# Mutating a nanobody against a HigA family antidote protein

The starting design is a 118-residue nanobody that sits against a mostly helical face of its target, a bacterial addiction module antidote protein of the HigA family. All structures and outcomes here are computed predictions, judged at the interface, rather than measurements.

Target: MSKSSTTTNGPVNRLPPVHPGEVLREELKERGLTASALSRALDVPVTRVTDVLNGRRGVTADTALRLARFFGGSPQFWLNLQQSHDLKVAEAKAGDVIRKRVRPAA

Starting nanobody: QVQLVESGGGLVQAGGSLRLSCAASRSLLRFHPVGWYRQAPGKQRELVADISITGSTNYADSVKGRFTIARDNAKNTAYLQMNSLKPEDTAVYYCNAKRALRQDEQLWGQGTQVTVSS

A model of the two together, with the target as the first chain:
């Protein structure tokens, strides 16, 4: 009986955090839309849009619903991006302390 | 014009390795899930592996532990590292990218032949 080889020899999959604003900025660029045009389409103040685009504000459920209605797809796309970003940032900042101080439940 | 170009296919003996590459436009790779599919003659195209824009991966059972998908957003390239190749892996391998916001919009590469000889 030959040995089972579990060789994982390949490229690295560790990606930096992706803020939803980066994705939104690229979508606006591809469509030729300004932040002002998007804010009117979403029926929100323009500062809410520009803060998301610049990474100063996260995507809330309300914003995700408006984005999904306008662009299509599901609000879960935007919320998952936000959650992935927040987890990666939190892991980088506090992951070692959490592993040291928080014990897995039995 | 097709915006996805596969490379790295070829003839290899069983047990060997190949690394497939899928070069795409910068905006496409960074903001799109990428998948590798394969199709042997007379068979339906099947998913081999995919990777989300956040790095989450999924693999067909037939390739788990042998194949690794990755993406390098700085180079606008996705990779499929194929180890421990078997004759059953012989197929045309296709790169696929979907728009995350428009799931019905897909781009396919032209495909690259992988042939695994015994």
């Amino acid at each position: 009986m030959s040995k089972s080889s579990t060789t994982t020899n390949g490229p690295v999959n560790r990606l930096p955090p992706v803020h939803p604003g980066e994705v939104l900025r690229e979508e606006l660029k591809e469509r030729g839309l300004t932040a002002s045009a998007l804010s009117r389409a979403l029926d929100v103040p323009v500062t809410r849009v520009t803060d998301v685009l610049n990474g100063r504000r996260g995507v809330t459920a309300d914003t995700a619903l408006r984005l999904a209605r306008f662009f299509g797809g599901s609000p879960q796309f935007w919320l998952n991006l936000q959650q992935s970003h927040d987890l990666k940032v939190a892991e980088a900042k506090a992951g070692d302390v959490i592993r040291k101080r928080v014990r897995p439940a039995a | 014009q097709v915006q996805l170009v596969e490379s790295g296919g070829g003839l290899v003996q069983a047990g060997g390795s190949l690394r497939l590459s899928c070069a795409a436009s910068r905006s496409l790779l960074r903001f799109h899930p990428v998948g590798w599919y394969r199709q042997a003659p007379g068979k339906q195209r099947e998913l081999v592996a995919d990777i989300s824009i956040t790095g989450s991966t999924n693999y067909a059972d037939s390739v788990k532990g042998r194949f690794t998908i990755a993406r390098d957003n700085a180079k606008n390239t996705a990779y499929l590292q194929m180890n421990s190749l078997k004759p059953e892996d012989t197929a045309v391998y296709y790169c696929n990218a979907k728009r995350a916001l428009r799931q019905d919009e897909q781009l396919w590469g032209q495909g690259t032949q992988v042939t695994v000889s015994s």

Numbering is sequential along each chain, with no antibody scheme. CDR1 meets target Glu22, Val23 and Glu26, while CDR2 rests on target Leu81 and Ser84. CDR3 lies against target Phe71, Phe77 and Trp78, beside Glu27 and Arg31. Each trial mutates the nanobody's parent sequence, meaning the best design so far.

## Trial 1

In CDR2, p.Ile53Thr replaces a side chain resting on target Leu81. In the model, it appears to impair binding. No reliable pose emerges, perhaps because smaller, more polar threonine covers this hydrophobic spot poorly.

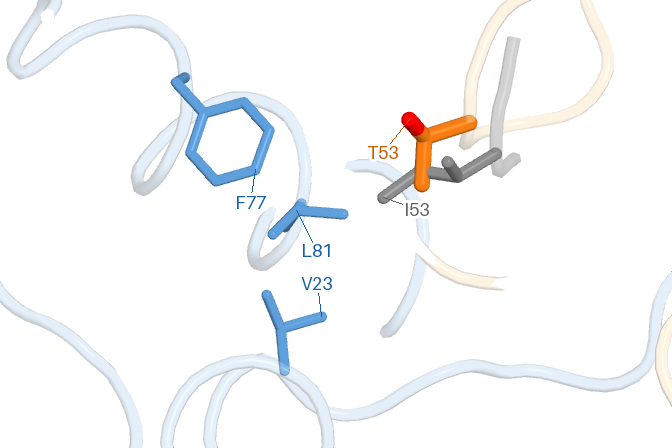
The p.Ile53Thr site with target Val23, Phe77 and Leu81; close-ups show the old side chain gray, the new one orange and target residues blue. These views use one predicted model apiece and draw its polar contacts as dashes; the text counts only contacts that most of the models share.

## Trial 2

The mutation p.Tyr59Thr removes a CDR2 ring with no stable target contact. Benchmarked against the parent sequence, the variant ranks about equally for predicted binding. Threonine makes no lasting contact either, so the ring seems dispensable.

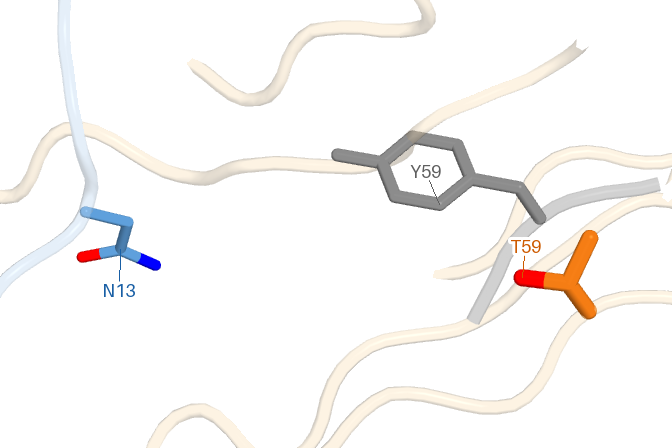
The p.Tyr59Thr site with target Asn13.

## Trial 3

In p.Ile51Ser/p.Arg102Asp, the original CDR2 isoleucine grazes target Asn13, and the CDR3 arginine sits near the like-charged target Arg31. Carrying both mutations, the nanobody is predicted to be a weaker binder, and its placement becomes uncertain. Aspartate might repel target Glu27, or serine might undermine CDR2, but neither effect is isolated.

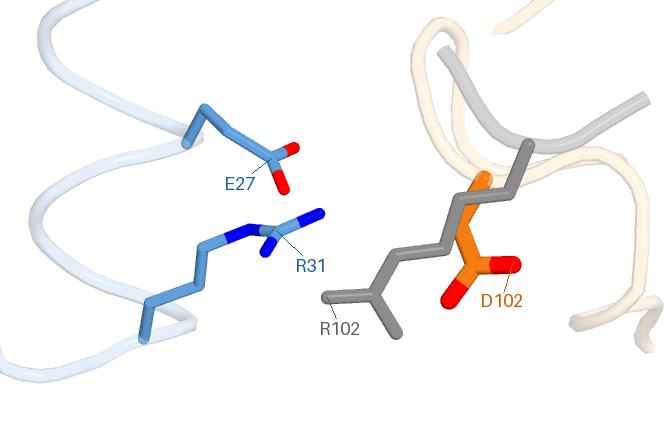
The p.Arg102Asp site with target Glu27 and Arg31.

## Trial 4

As for p.Asp104Gly, which removes a CDR3 carboxylate with no steady partner on the target, the nanobody is expected to bind about as well as before. Glycine also stays clear, but the pose shifts: nanobody Arg102 gains a salt bridge to target Glu27, and nanobody Arg99 moves away from target Arg31. The parent sequence stays unchanged.

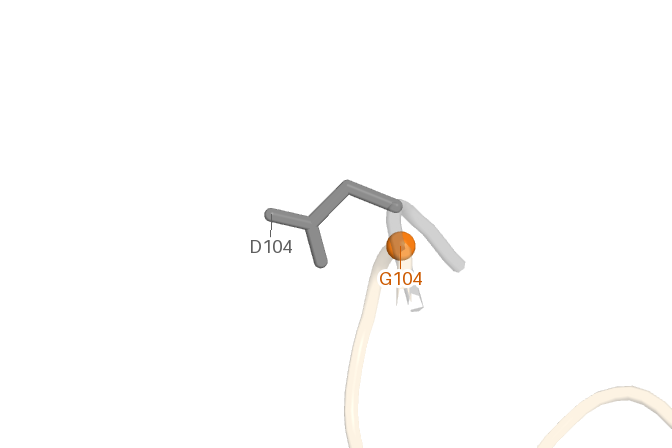
The p.Asp104Gly site, with no target residue close enough to draw.

## Trial 5

With p.Ile53Arg, a long, charged side chain replaces the isoleucine against target Leu81. The modeled mutation appears to impair binding severely, and no dependable pose is found. Like threonine, arginine probably suits this nonpolar surface poorly, with the added cost of burying a charge.

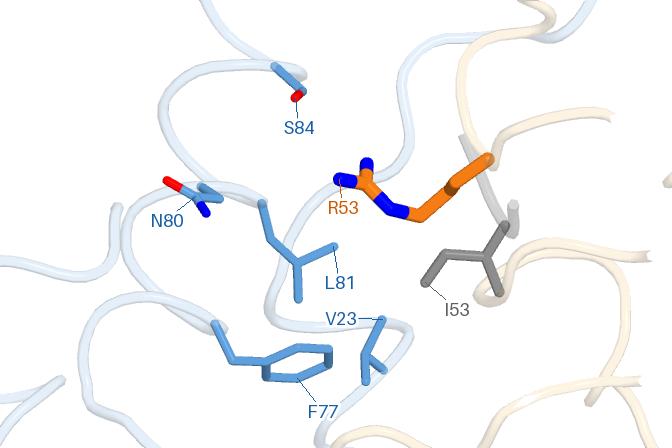
The p.Ile53Arg site with target Val23, Phe77, Leu81 and Ser84.

## Trial 6

The CDR1 pair p.Ser27Thr/p.Phe31Gln changes a serine with no lasting contact and a phenylalanine lying across target Glu22, Val23 and Glu26. Against the parent sequence, the variant ranks lower for predicted binding. Its pose is unresolved. Losing the aromatic surface is a plausible cause, though threonine may contribute.

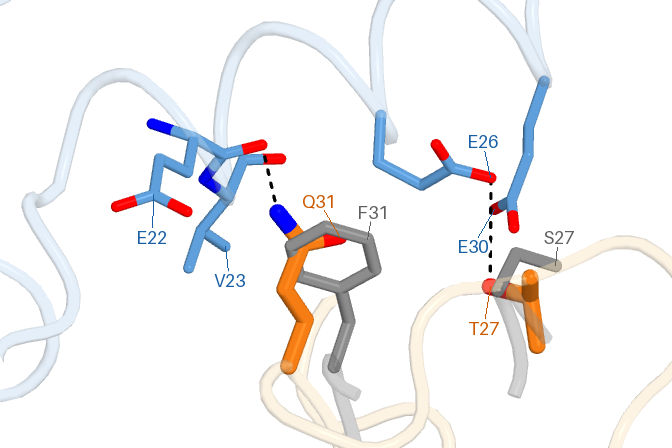
The p.Ser27Thr/p.Phe31Gln sites with target Glu22, Val23, Glu26 and Glu30.

## Trial 7

In p.Leu29Lys/p.Asp104Gly, neither the CDR1 leucine nor the CDR3 aspartate starts with a stable target contact. Carrying both, the nanobody is predicted to be a stronger binder, and it becomes the parent sequence.

The new Lys29 forms a salt bridge with target Glu22, while Gly104 remains unengaged. The pose shifts, with nanobody Arg30 trading target Glu22 for Glu26 and a salt bridge to Glu30, and nanobody Phe31 leaving target Glu22 and Val23. Since p.Asp104Gly alone was neutral, lysine likely drives the gain by spreading positive charge along this acidic helix.

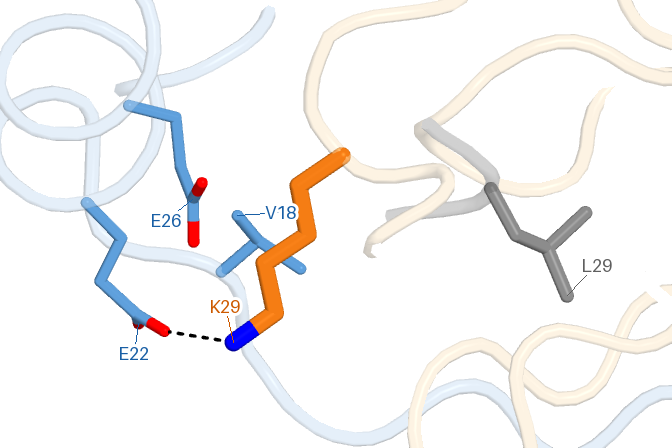
The p.Leu29Lys site with target Val18, Glu22 and Glu26, the old binder laid onto the new pose.

## Trial 8

The mutation p.Leu101Ile reshapes a CDR3 residue that nestles against target Glu27, Phe71, Phe77 and Trp78 and makes a backbone hydrogen bond to target Arg31. The nanobody ends up with worse predicted binding. Isoleucine keeps the same neighbors but loses the hydrogen bond, suggesting that branching next to the backbone spoils the fit.

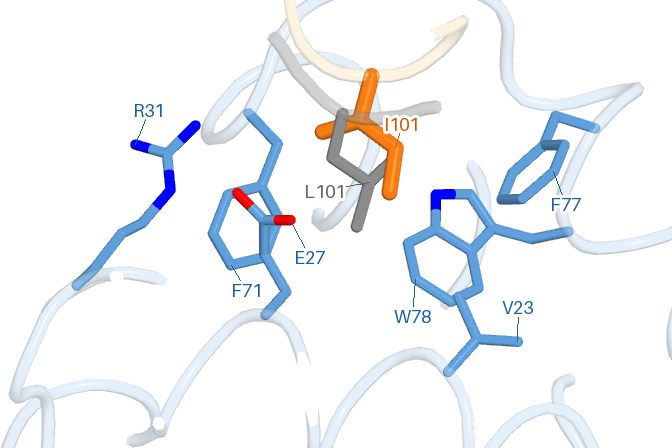
The p.Leu101Ile site with target Glu27, Arg31, Phe71, Phe77 and Trp78.

## Trial 9

In CDR1, p.Arg30Pro replaces an arginine that touches target Glu26 and forms a salt bridge with target Glu30. In the model, binding appears essentially unaffected. Proline retains only the Glu26 contact, while nanobody Ile53 gains contact with target Val18. The salt bridge may be worth little, or a stiffer loop may offset its loss.

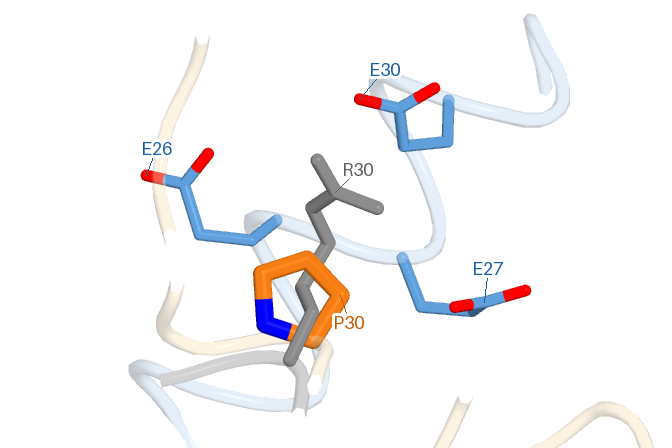
The p.Arg30Pro site with target Glu26, Glu27 and Glu30.

## Trial 10

The mutation p.His32Leu swaps out a CDR1 ring that leans on target Phe77. Compared with the parent sequence, the variant ranks lower for predicted binding. Leucine still reaches Phe77, but nanobody Thr54 loses target Leu81 and its backbone hydrogen bond to target Lys88. New contacts elsewhere, including nanobody Arg30 with target Glu27, apparently do not compensate. The flat ring may help seat the neighboring loops.

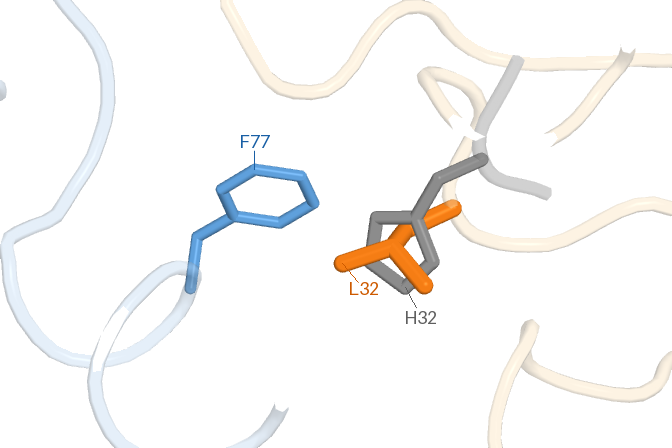
The p.His32Leu site with target Phe77.

## Trial 11

In CDR2, p.Thr54Ile alters a residue that touches target Leu81 and Ser84 and makes a backbone hydrogen bond to target Lys88. Carrying it, the nanobody is predicted to bind much like its parent. Isoleucine keeps Leu81 and Ser84 but loses the hydrogen bond, and framework Thr68 picks up target Pro11. These changes may roughly cancel.

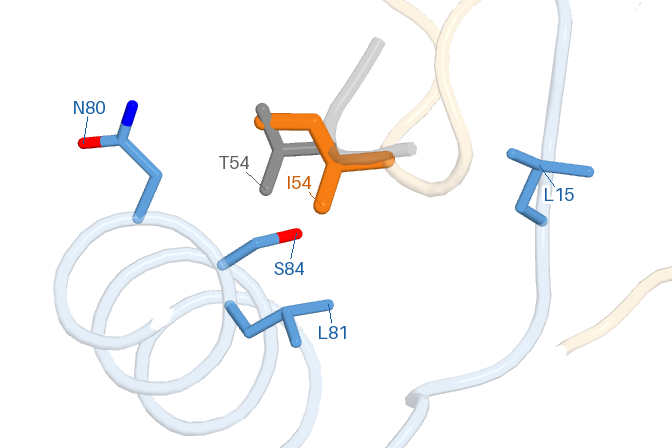
The p.Thr54Ile site with target Leu15, Leu81 and Ser84.

## Trial 12

As for p.Gly55Lys, at a CDR2 glycine that only brushes target Asn13 and Leu15, the nanobody ends up binding worse in the prediction. Lysine presses against both and contacts appear elsewhere, yet nanobody Thr54 loses its hydrogen bond to target Lys88. The turn may need glycine's small size or backbone freedom.

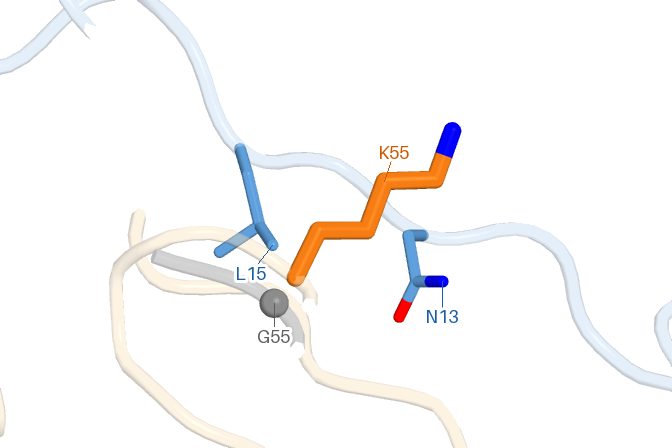
The p.Gly55Lys site with target Asn13 and Leu15.

## Trial 13

The mutation p.Arg102Lys replaces a CDR3 arginine that forms a salt bridge with target Glu27 while lying against target Arg31. Modeled binding appears largely unchanged. Lysine loses the bridge and only skims Arg31, so an attraction and a repulsion may disappear together.

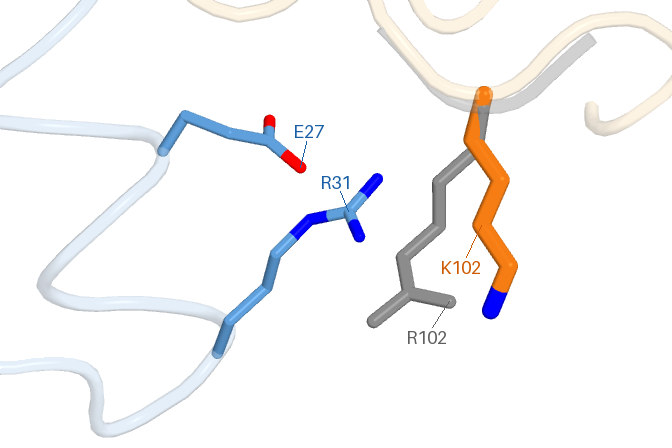
The p.Arg102Lys site with target Glu27 and Arg31.

## Trial 14

In p.Ile53Phe/p.Leu101Lys, the isoleucine now lightly contacts target Leu15, Val18, Val23, Phe77 and Leu81, while the leucine occupies the target's aromatic patch. Benchmarked against the parent sequence, the variant ranks far lower for predicted binding. It has no trustworthy pose. Lysine may bury a charge among the rings and phenylalanine may crowd its site, but their shares cannot be separated.

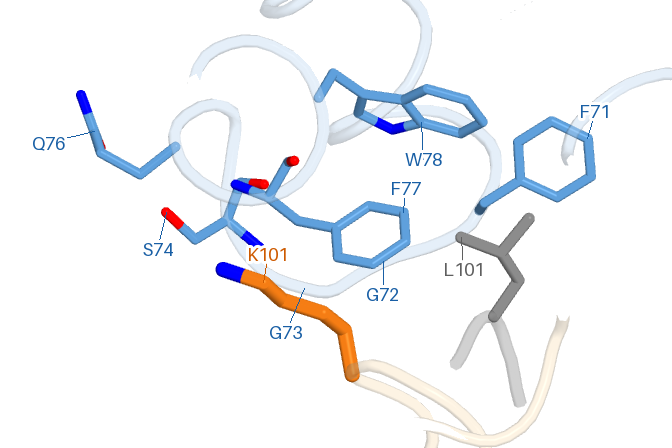
The p.Leu101Lys site with target Phe71, Phe77 and Trp78, the variant laid onto the earlier design's pose.

## Trial 15

In CDR3, p.Arg99Tyr replaces another arginine that pairs with target Glu27 close to target Arg31. Carrying it, the nanobody is expected to be a stronger binder, and this becomes the parent sequence.

Tyrosine lies against Glu27 and hydrogen-bonds to both target residues, probably benefiting from being polar without repelling Arg31. Nanobody Arg30 switches its salt bridge from target Glu30 to Glu27, and nanobody Leu101 trades its backbone hydrogen bond to target Arg31 for one to target Gly73.

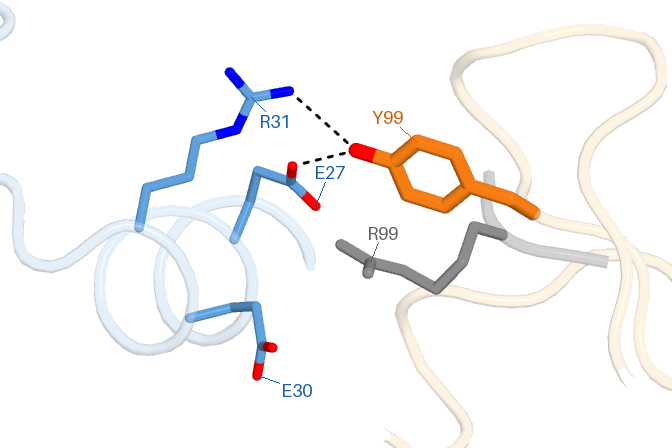
The p.Arg99Tyr site with target Glu27, Glu30 and Arg31.

## Trial 16

The CDR2 pair p.Gly55Asn/p.Tyr59Phe changes the glycine skimming target Asn13 and Leu15 and a tyrosine without steady contact. The nanobody ends up with worse predicted binding. Asparagine meets target Asn13, while phenylalanine remains unengaged. The earlier trials at these positions point toward the loss of glycine, though this pair cannot prove it.

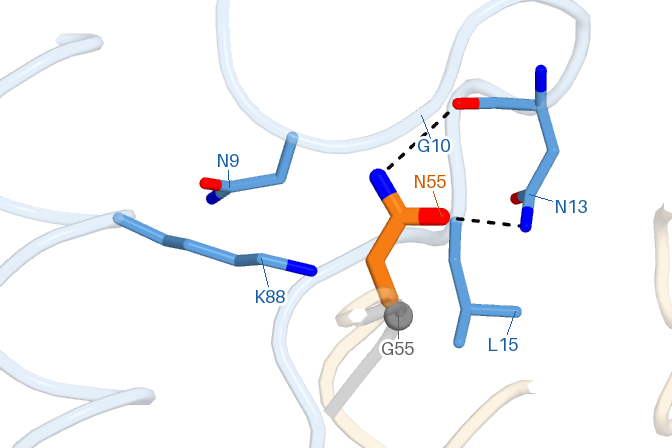
The p.Gly55Asn site with target Asn13, Leu15 and Lys88.

## Trial 17

In CDR1, p.Arg26Met removes an arginine that forms a salt bridge with target Glu30. In the model, it appears to enhance binding greatly, and the variant becomes the parent sequence.

Methionine itself has no stable contact. Instead, nanobody Arg30 regains its bridge to target Glu30, nanobody Ile53 settles on target Leu81, and nanobody Leu101 recovers its hydrogen bond to target Arg31, although nanobody Tyr99 loses target Glu27. The arginines may have competed for Glu30, but the contacts do not fully explain so large a gain.

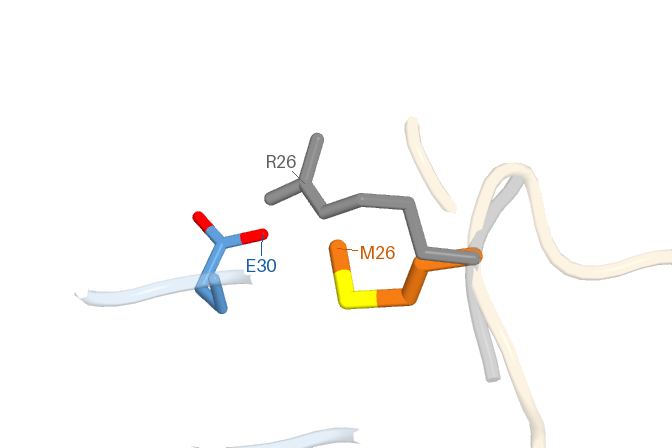
The p.Arg26Met site with target Glu30.

## Trial 18

The mutation p.Thr54Ser trims a CDR2 residue that touches target Leu81 and Ser84 and now makes backbone hydrogen bonds to target Asn13 and Lys88. Against the parent sequence, it ranks about equally for predicted binding. Serine keeps the hydrogen bonds but loses the packing, which apparently contributes little.

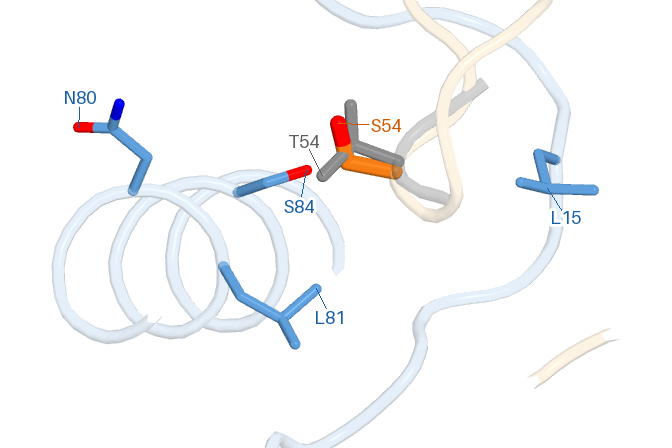
The p.Thr54Ser site with target Leu15, Leu81 and Ser84.

## The best design and what this target wants

The best design comes from trial 17 and carries p.Arg26Met/p.Leu29Lys/p.Arg99Tyr/p.Asp104Gly. Its modeled interface is confident, and its predicted binding is far better than the starting design's.

Final nanobody: QVQLVESGGGLVQAGGSLRLSCAASMSLKRFHPVGWYRQAPGKQRELVADISITGSTNYADSVKGRFTIARDNAKNTAYLQMNSLKPEDTAVYYCNAKYALRQGEQLWGQGTQVTVSS

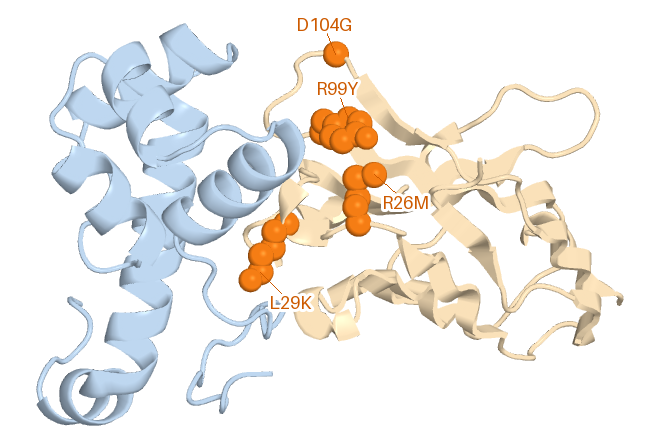
The final complex, with the target pale blue, the binder pale orange and side chains that differ from the start as orange spheres.

The predictions favor hydrophobic anchors of the right shape: nanobody Leu101 against target Phe71, Phe77 and Trp78, and nanobody Ile53 against target Val18 and Leu81. They also favor keeping nanobody His32 beside target Phe77 and Gly55 in the CDR2 turn. Nanobody positions 54 and 59 are more forgiving.

Charge is favored selectively. Nanobody Lys29 suits target Glu22, and nanobody Arg30 pairs with target Glu27 and Glu30, though proline was tolerated there earlier. Neutral methionine is preferred to arginine at nanobody position 26, as is tyrosine at position 99, near target Arg31.

The predictions argue against polar or charged residues at the anchors, isoleucine at 101, side chains at 55, and adding positive charge simply because the target helix is acidic.